The surface that this binder covered was mostly helical, a patch of leucine, tyrosine, alanine and phenylalanine side chains bordered by arginines and by exposed backbone. It belonged to a DUF433 domain-containing protein from a Chloroflexota bacterium.

Target sequence: MSPVLIERREDVCRGSPIIKGTRIRVADVVRYYRLLAREMVIERIVQALPHLTPEQVRAALDYYDRHRDEIERELREEDRLFAEHGEP

The binder was a 79-residue minibinder that met this surface with its first and third helices.

Starting design: MSKELEELATEILIEYGVDFVTNHLNSGSELTNEDIKEFIKKVLKKIEKELKESLSKKERKEIIRLVKRELKFMLDIYQ

The two are predicted to dock like this:
């Protein structure tokens, strides 16, 4: 099993951790993980992101487990900006 | 919006949105404002059906913003 499924590229998503070969951030996977039902959550995420394998989804979630503060801070900042810049 | 409402909206967006975006991309046409408006109407109607109640003006606005953000995301990554 390849150990390198998550990467950072400065020119993609401002260097946020992404699934290698895509523009899908770890934060994107985690947002779905937080919002979807626990049953078969991996399969539900793959349904939403059909270019990913379950292995890629698990890699993103494993990264999140090891880097929770980073990913949670990214998600909180996005939530703040969405609320701040959303139309009234 | 409540977390419960956001969760419901997200599940409906995935259920309807994957096919909506995929069918659009397969057709090769630009998404029109009317296409998006019709999709939003479908999502809102489904949400109200599941809740068995009407959404407030504020809730409708928040869901519309969420739908537009999610469609943009899907269009960006489904290439």
């Amino acid at each position: 099993m390849s150990p390198v499924l998550i990467e950072r590229r400065e020119d993609v998503c401002r260097g946020s951790p992404i699934i290698k070969g895509t523009r899908i951030r770890v934060a994107d996977v985690v947002r779905y993980y937080r919002l979807l039902a626990r049953e078969m959550v991996i399969e539900r995420i793959v349904q939403a992101l059909p270019h990913l394998t379950p292995e890629q989804v698990r890699a993103a979630l494993d990264y999140y487990d090891r880097h929770r503060d980073e990913i949670e801070r990214e998600l909180r900042e996005e939530d703040r900006l969405f609320a701040e810049h959303g139309e009234p | 919006m409540s977390k419960e409402l956001e969760e419901l909206a997200t599940e409906i967006l995935i259920e309807y949105g994957v096919d909506f975006v995929t069918n659009h991309l397969n057709s090769g046409s630009e998404l029109t404002n009317e296409d998006i408006k019709e999709f939003i109407k479908k999502v809102l109607k489904k949400i109200e059906k599941e809740l068995k109640e009407s959404l407030s003006k504020k809730e409708r606005k928040e869901i519309i913003r969420l739908v537009k953000r999610e469609l943009k995301f899907m269009l960006d990554i489904y290439q």

Every structure described here, and every gain, loss or lack of change in binding, was a computational estimate rather than a measurement. Each mutant was made from the best design so far and compared with it.

The first mutant was E7I+F73I. Binder E7, on helix 1, had rested against target L35, while F73, on helix 3, had lain among target D28, Y32 and L49. With both mutations in place, the binder was predicted to bind far worse, and it could not be placed reliably on the target. A branched isoleucine may have been unable to cover the surface that the flat ring did, although E7I could have contributed.

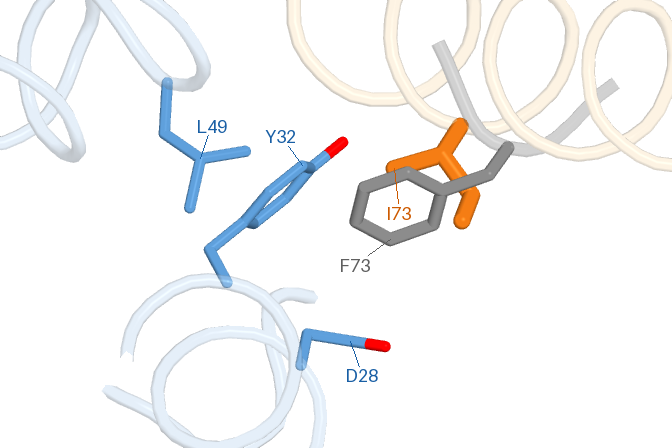
F73I near target D28, Y32 and L49, with the old side chain in gray, the new one in orange and target residues in blue. Dashes in these pictures mark polar contacts in a single prediction; the discussion ignores those that don't recur across predictions.

R69S+F73Y gave that ring a hydroxyl and shortened binder R69, which had lain against target F82, close to the like charge of target R31. My read of the prediction was a large loss in affinity. No dependable complex emerged. Any relief from charge repulsion was apparently outweighed, perhaps by lost packing or by the cost of burying a hydroxyl.

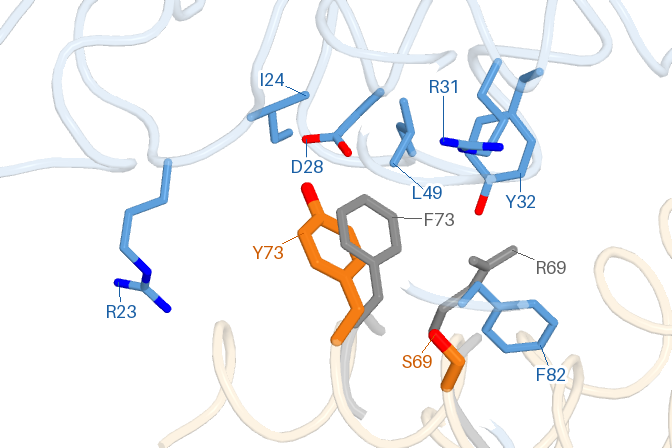
R69S+F73Y overlaid on the earlier pose, with target residues including D28, R31, Y32 and F82.

E7Y+R69A changed the binder's contacts with target L35 and F82 while leaving its F73 alone. The bottom line was much poorer predicted binding, again without a clear docking position. Two small replacements for R69 had now fared alike, which hinted that its long side chain mattered.

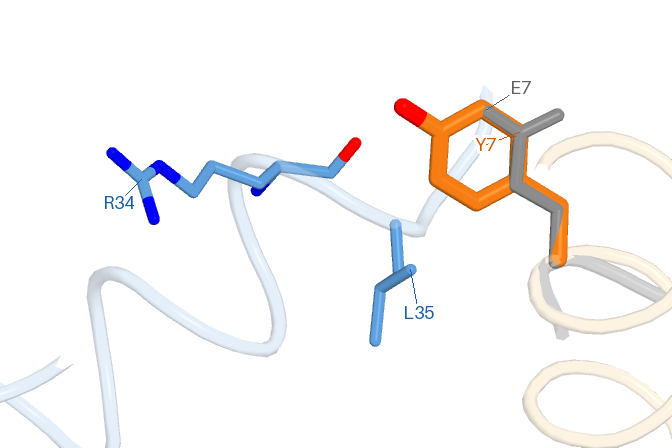
E7Y overlaid on the earlier pose, beside target R34 and L35.

E6M+E7K replaced two neighbouring glutamates on helix 1, both of which had touched target L35. With this pair in place, the binder was expected to bind about as well as before, and the starting design was retained. Methionine and lysine both still reached L35. That contact probably relied on the carbon stretch that all these side chains share.

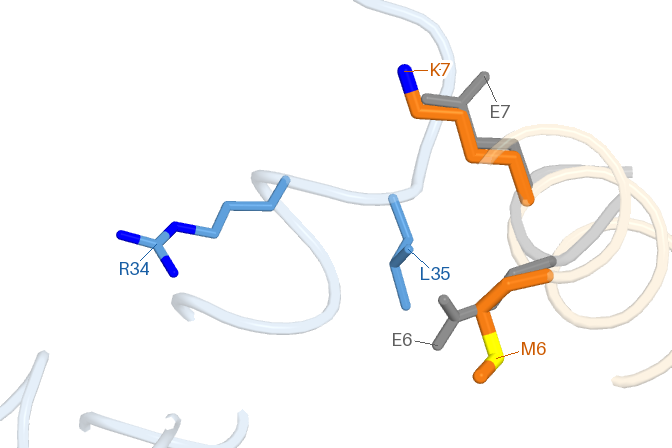
E6M+E7K beside target R34 and L35.

In K3E+E70S, the binder gave up K3, which had only grazed target R34, and E70 on helix 3, which had hydrogen-bonded to target Y32. I read the computed result as a steep drop in affinity. The binding arrangement became uncertain. Serine was plausibly too short to reach the tyrosine, though the charge reversal at position 3 could not be excluded as a cause.

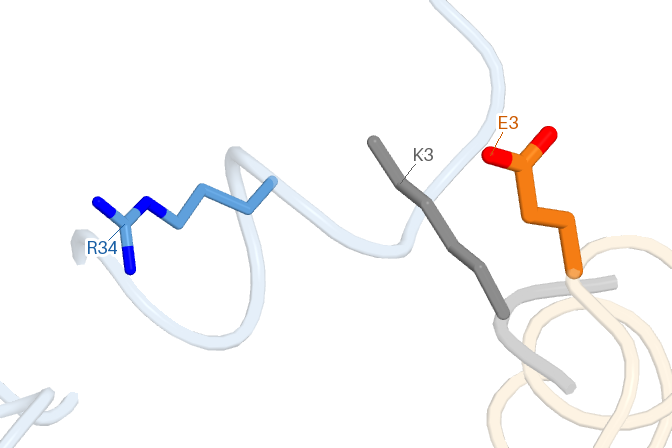
K3E overlaid on the earlier pose, near target R34.

E6R+E70D reversed a charge beside target L35 and shortened the partner of target Y32 by one carbon. It came down to far weaker predicted binding, with no trustworthy placement. Aspartate keeps the negative charge, so if position 70 was responsible, charge alone was not enough and reach mattered too.

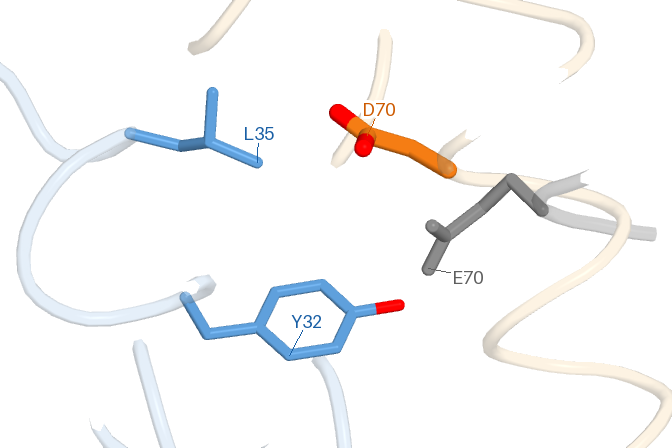
E70D with target Y32 and L35.

T10Y+K61I altered binder T10, which had sat against target Y32 and L35 from helix 1, and K61, which had met target P88 from helix 3. With these mutations, the binder was predicted to bind worse. Y10 kept L35 but lost Y32, I61 still touched P88, and binder E11 gained a salt bridge to target R44. The tyrosine may have been too bulky for the threonine's place, and the new salt bridge did not appear to compensate.

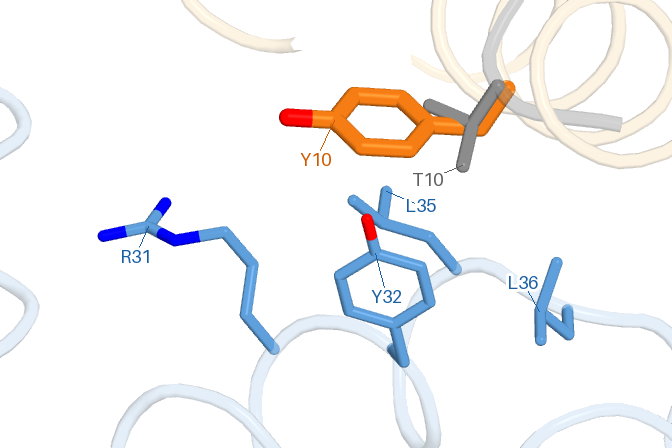
T10Y among target R31, Y32, L35 and L36.

E6D+R65N shortened two binder side chains. E6 had touched target L35, while R65, on helix 3, had hydrogen-bonded to the backbone of target F82 and lain along F82, G86 and E87. My reading was a large loss in modelled affinity. D6 still met L35, but N65 kept only the packing against F82. Asparagine probably lacked the length to make the backbone hydrogen bond.

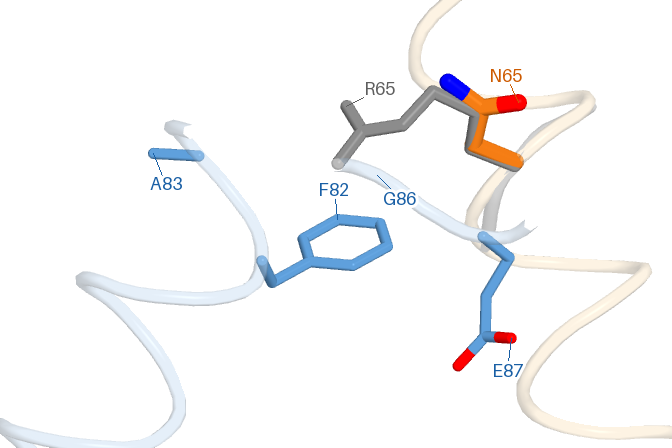
R65N with target F82, A83, G86 and E87.

R65L+E70Y replaced the binder's hydrogen-bond partners for both the target F82 backbone and target Y32. The upshot was much poorer predicted binding. No convincing complex was found, so new contacts could not be assigned. Leucine has no side-chain donor, and tyrosine is neutral and bulkier than glutamate, so two polar anchors may have gone at once.

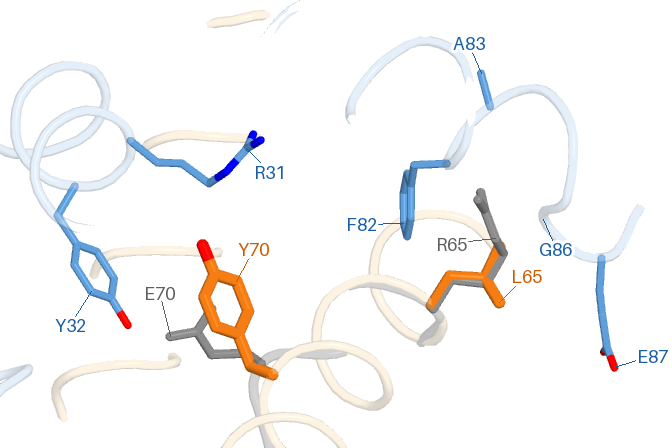
R65L+E70Y overlaid on the earlier pose, with target residues including R31, Y32 and F82.

V18F+F73D enlarged a helix 1 valine that had brushed target Q47 and A48, and put an acid where the binder's ring had met target D28, Y32 and L49. So changed, the binder was expected to bind far worse, and its position was unresolved. A carboxylate beside D28 and a leucine would probably suffer both repulsion and loss of water, and F18 might also have crowded the surface.

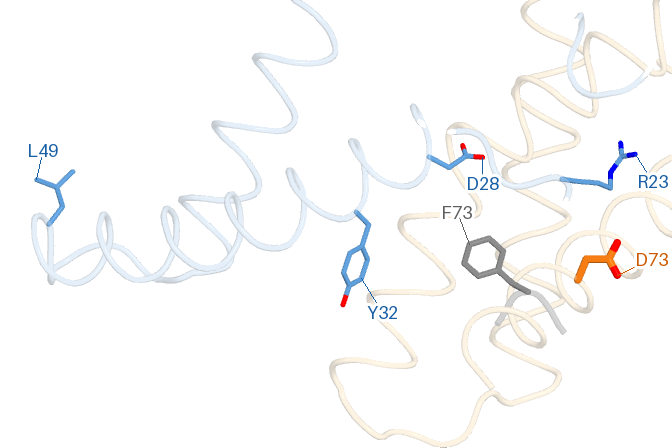
F73D with target R23, D28, Y32 and L49.

I77L+Y78W lay at the end of helix 3. There I77 had touched target I24, and Y78 had rested on target P50 while hydrogen-bonding to the backbone of target A48. I took the prediction as a loss in affinity. L77 reached target R23, I24 and P50, and W78 met L49 and P50, but the hydrogen bond was gone. Binder E11 and E70 gained salt bridges to target R44 and R31, respectively. One well-placed hydroxyl may have been worth more than these additions, although the two mutations were not separated.

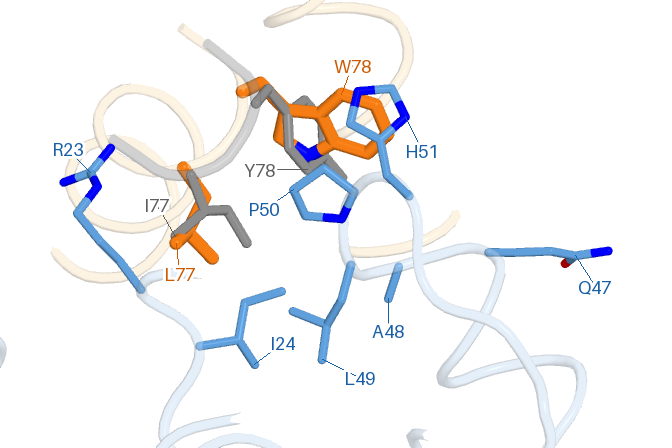
I77L+Y78W with target residues including R23, I24, A48, L49 and P50.

R69F+E70T exchanged adjacent binder residues that had contacted target F82 and Y32. The bottom line was far poorer computed binding, and the complex had no well-defined geometry. A phenylalanine might in principle pair with F82, but either it was no substitute for arginine or it could not offset the loss of the glutamate.

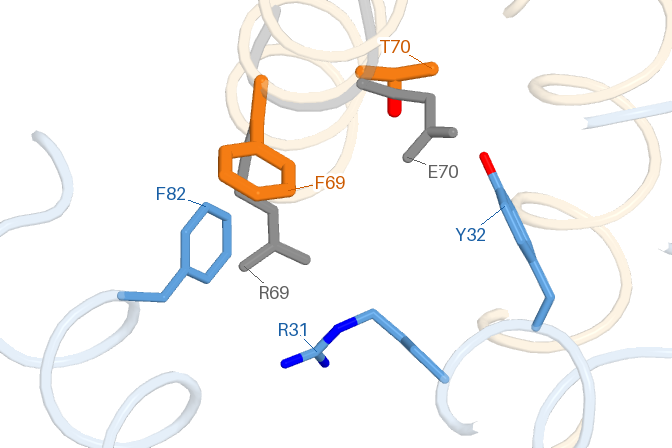
R69F+E70T overlaid on the earlier pose, with target R31, Y32 and F82.

R69L+D76Y removed two charges from helix 3: the arginine beside target F82, and an aspartate that had formed a salt bridge with target R23. With both in place, the mutations were predicted to weaken binding greatly. The binder had no reliable placement, so contacts could not show which change was responsible, though the earlier mutants cast suspicion on position 69.

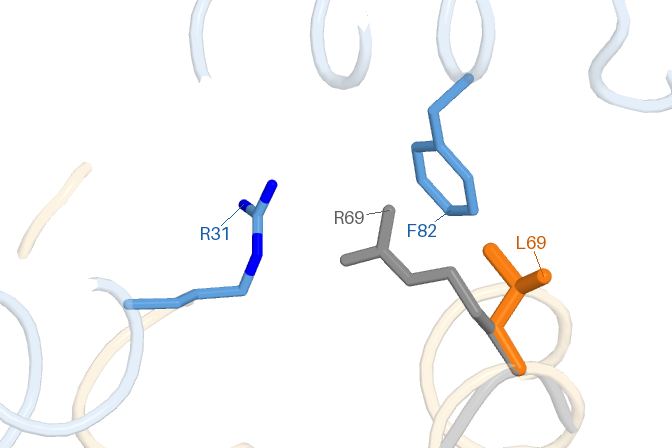
R69L overlaid on the earlier pose, beside target R31 and F82.

E7D+I77T trimmed the binder side chains that had touched target L35 and I24, respectively. My read was a large fall in predicted affinity, with the docking left in doubt. Threonine is branched like isoleucine but smaller and polar, so it probably covered I24 poorly, and aspartate would offer L35 less carbon. The starting design was still the best design so far.

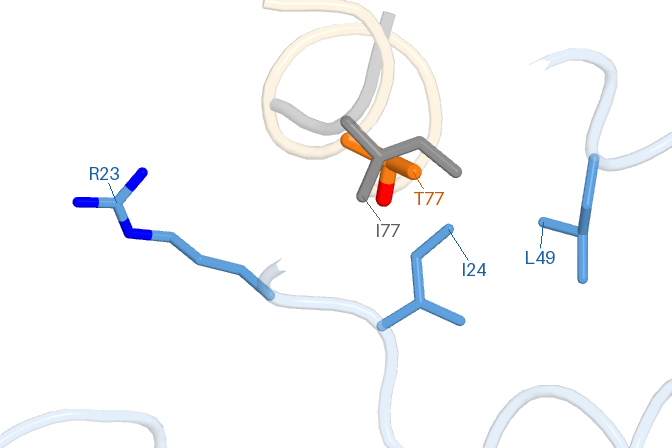
I77T with target R23, I24 and L49.

E7K+D35E combined a charge reversal beside target L35 with a conservative change on binder helix 2, where D35 had made no lasting contact with the target. The net result was improved predicted binding, and this mutant became the best design so far. K7 still lay against L35, E35 stayed out of steady contact, and binder R65 lost its contact with target G86. These contacts did not explain the gain. E7K had made no real difference when paired with E6M, so neither mutation could take sole credit, and both were carried forward.

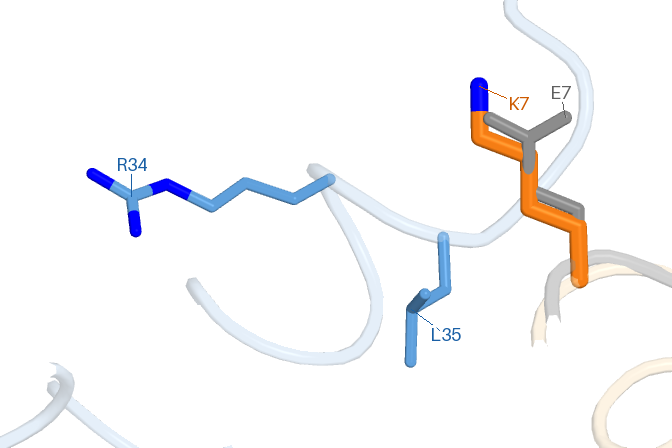
E7K beside target R34 and L35.

K7R+R65N changed the new lysine at target L35 and the arginine that had bonded to the target F82 backbone. Carrying this pair, the binder was predicted to bind worse, and neither mutation was kept. R7 hydrogen-bonded to the backbone of L35 and touched target L36, while binder T10 lost L35. N65 again packed against F82 without the hydrogen bond, which strengthened the inference that this bond mattered.

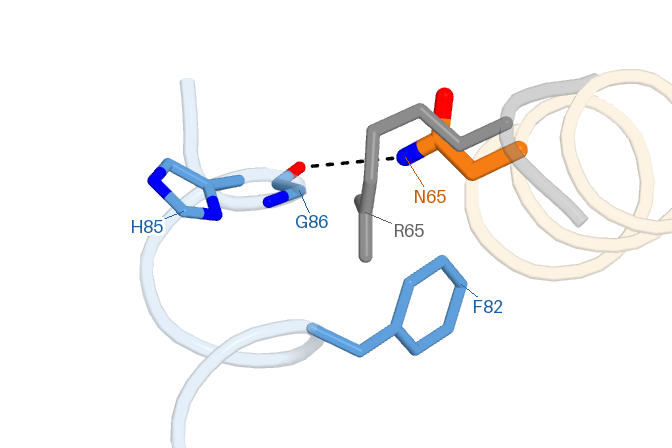
R65N with target F82, H85 and G86.

M74L+D76Y replaced a helix 3 methionine that had skimmed target Y32 and the aspartate paired with target R23. My read on this mutant was a gain in predicted affinity, and it became the best design so far. L74 lightly touched target Y32 and A48, while Y76 lay against R23 and made a backbone hydrogen bond with it. Binder I77 gained target P50, and binder E11 gained target L36 along with the hydrogen bond to the A37 backbone also seen in the starting design. Binder T10 and F73 both lost their packing on Y32.

An aromatic ring can lie favorably along an arginine, which may have outweighed an exposed salt bridge, but leucine could also have helped to seat the helix. The result suggested that R69L had been the damaging half of R69L+D76Y, although the backgrounds differed.

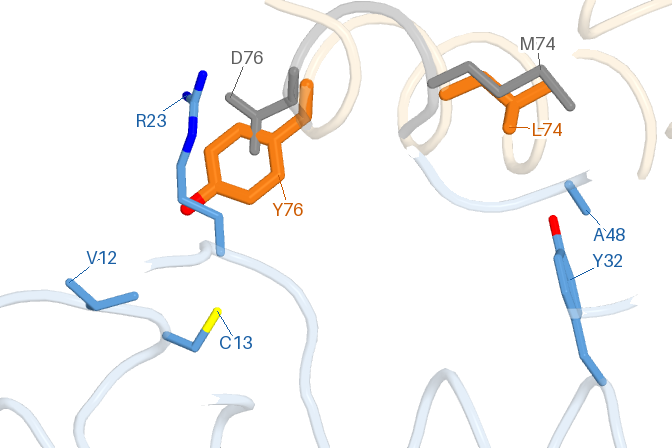
M74L+D76Y with target V12, C13, R23, Y32 and A48.

R69W+I77M changed the binder arginine beside target F82 and R31, and the isoleucine that now touched target I24 and P50. The bottom line was much poorer predicted binding, with no credible bound arrangement, and the pair was dropped. Small, aliphatic and aromatic replacements had all fared badly at position 69, always alongside another mutation. Arginine's combination of length and charge may have been needed, for reasons its contacts did not reveal.

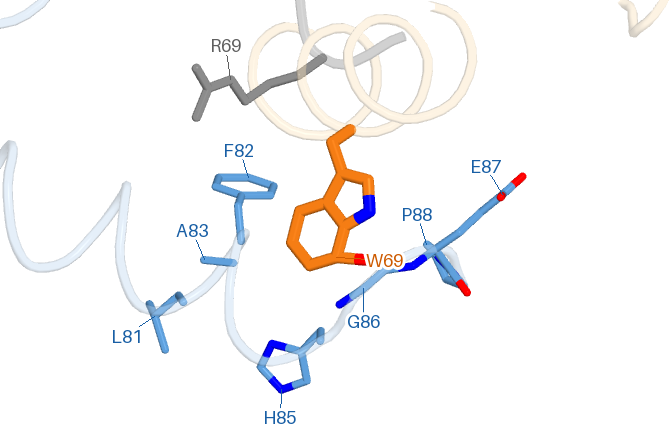
R69W with target residues including L81, F82, H85 and G86.

The best design overall was E7K+D35E+M74L+D76Y, which was predicted to bind better than the starting design and had a confidently modelled interface.

Final design: MSKELEKLATEILIEYGVDFVTNHLNSGSELTNEEIKEFIKKVLKKIEKELKESLSKKERKEIIRLVKRELKFLLYIYQ

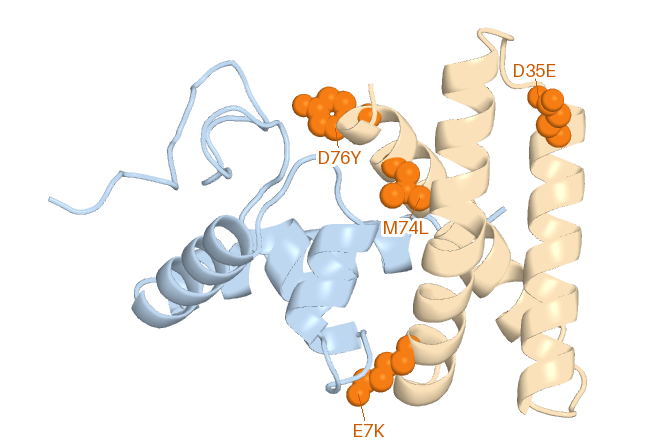
The whole final complex, with the target in pale blue, the binder in pale orange and the side chains of E7K+D35E+M74L+D76Y as orange spheres.

Taken together, the predictions favored a binder anchored through helix 3, although paired mutations made each assignment an inference. They favored long polar side chains at binder R65 and E70, reaching the target F82 backbone and Y32, and arginine at 69 against F82 despite the nearby positive charge. Further along, they favored phenylalanine at 73 against target D28 and L49, isoleucine at 77 against I24 and P50, and tyrosine at 78 bonding to the A48 backbone. Tyrosine at 76 against target R23 was favored together with leucine at 74.

Helix 1 covered the region around target L35 and L36 and seemed more tolerant. Long, flexible side chains suited binder positions 6 and 7, with K7 favored alongside E35, while a compact T10 and the unchanged E11 and I14 filled out that side. What the predictions argued against was shortening binder residues 65 or 70, replacing R69, F73 or I77, adding bulk at 10, or trading a hydrogen bond to the target's backbone for extra packing.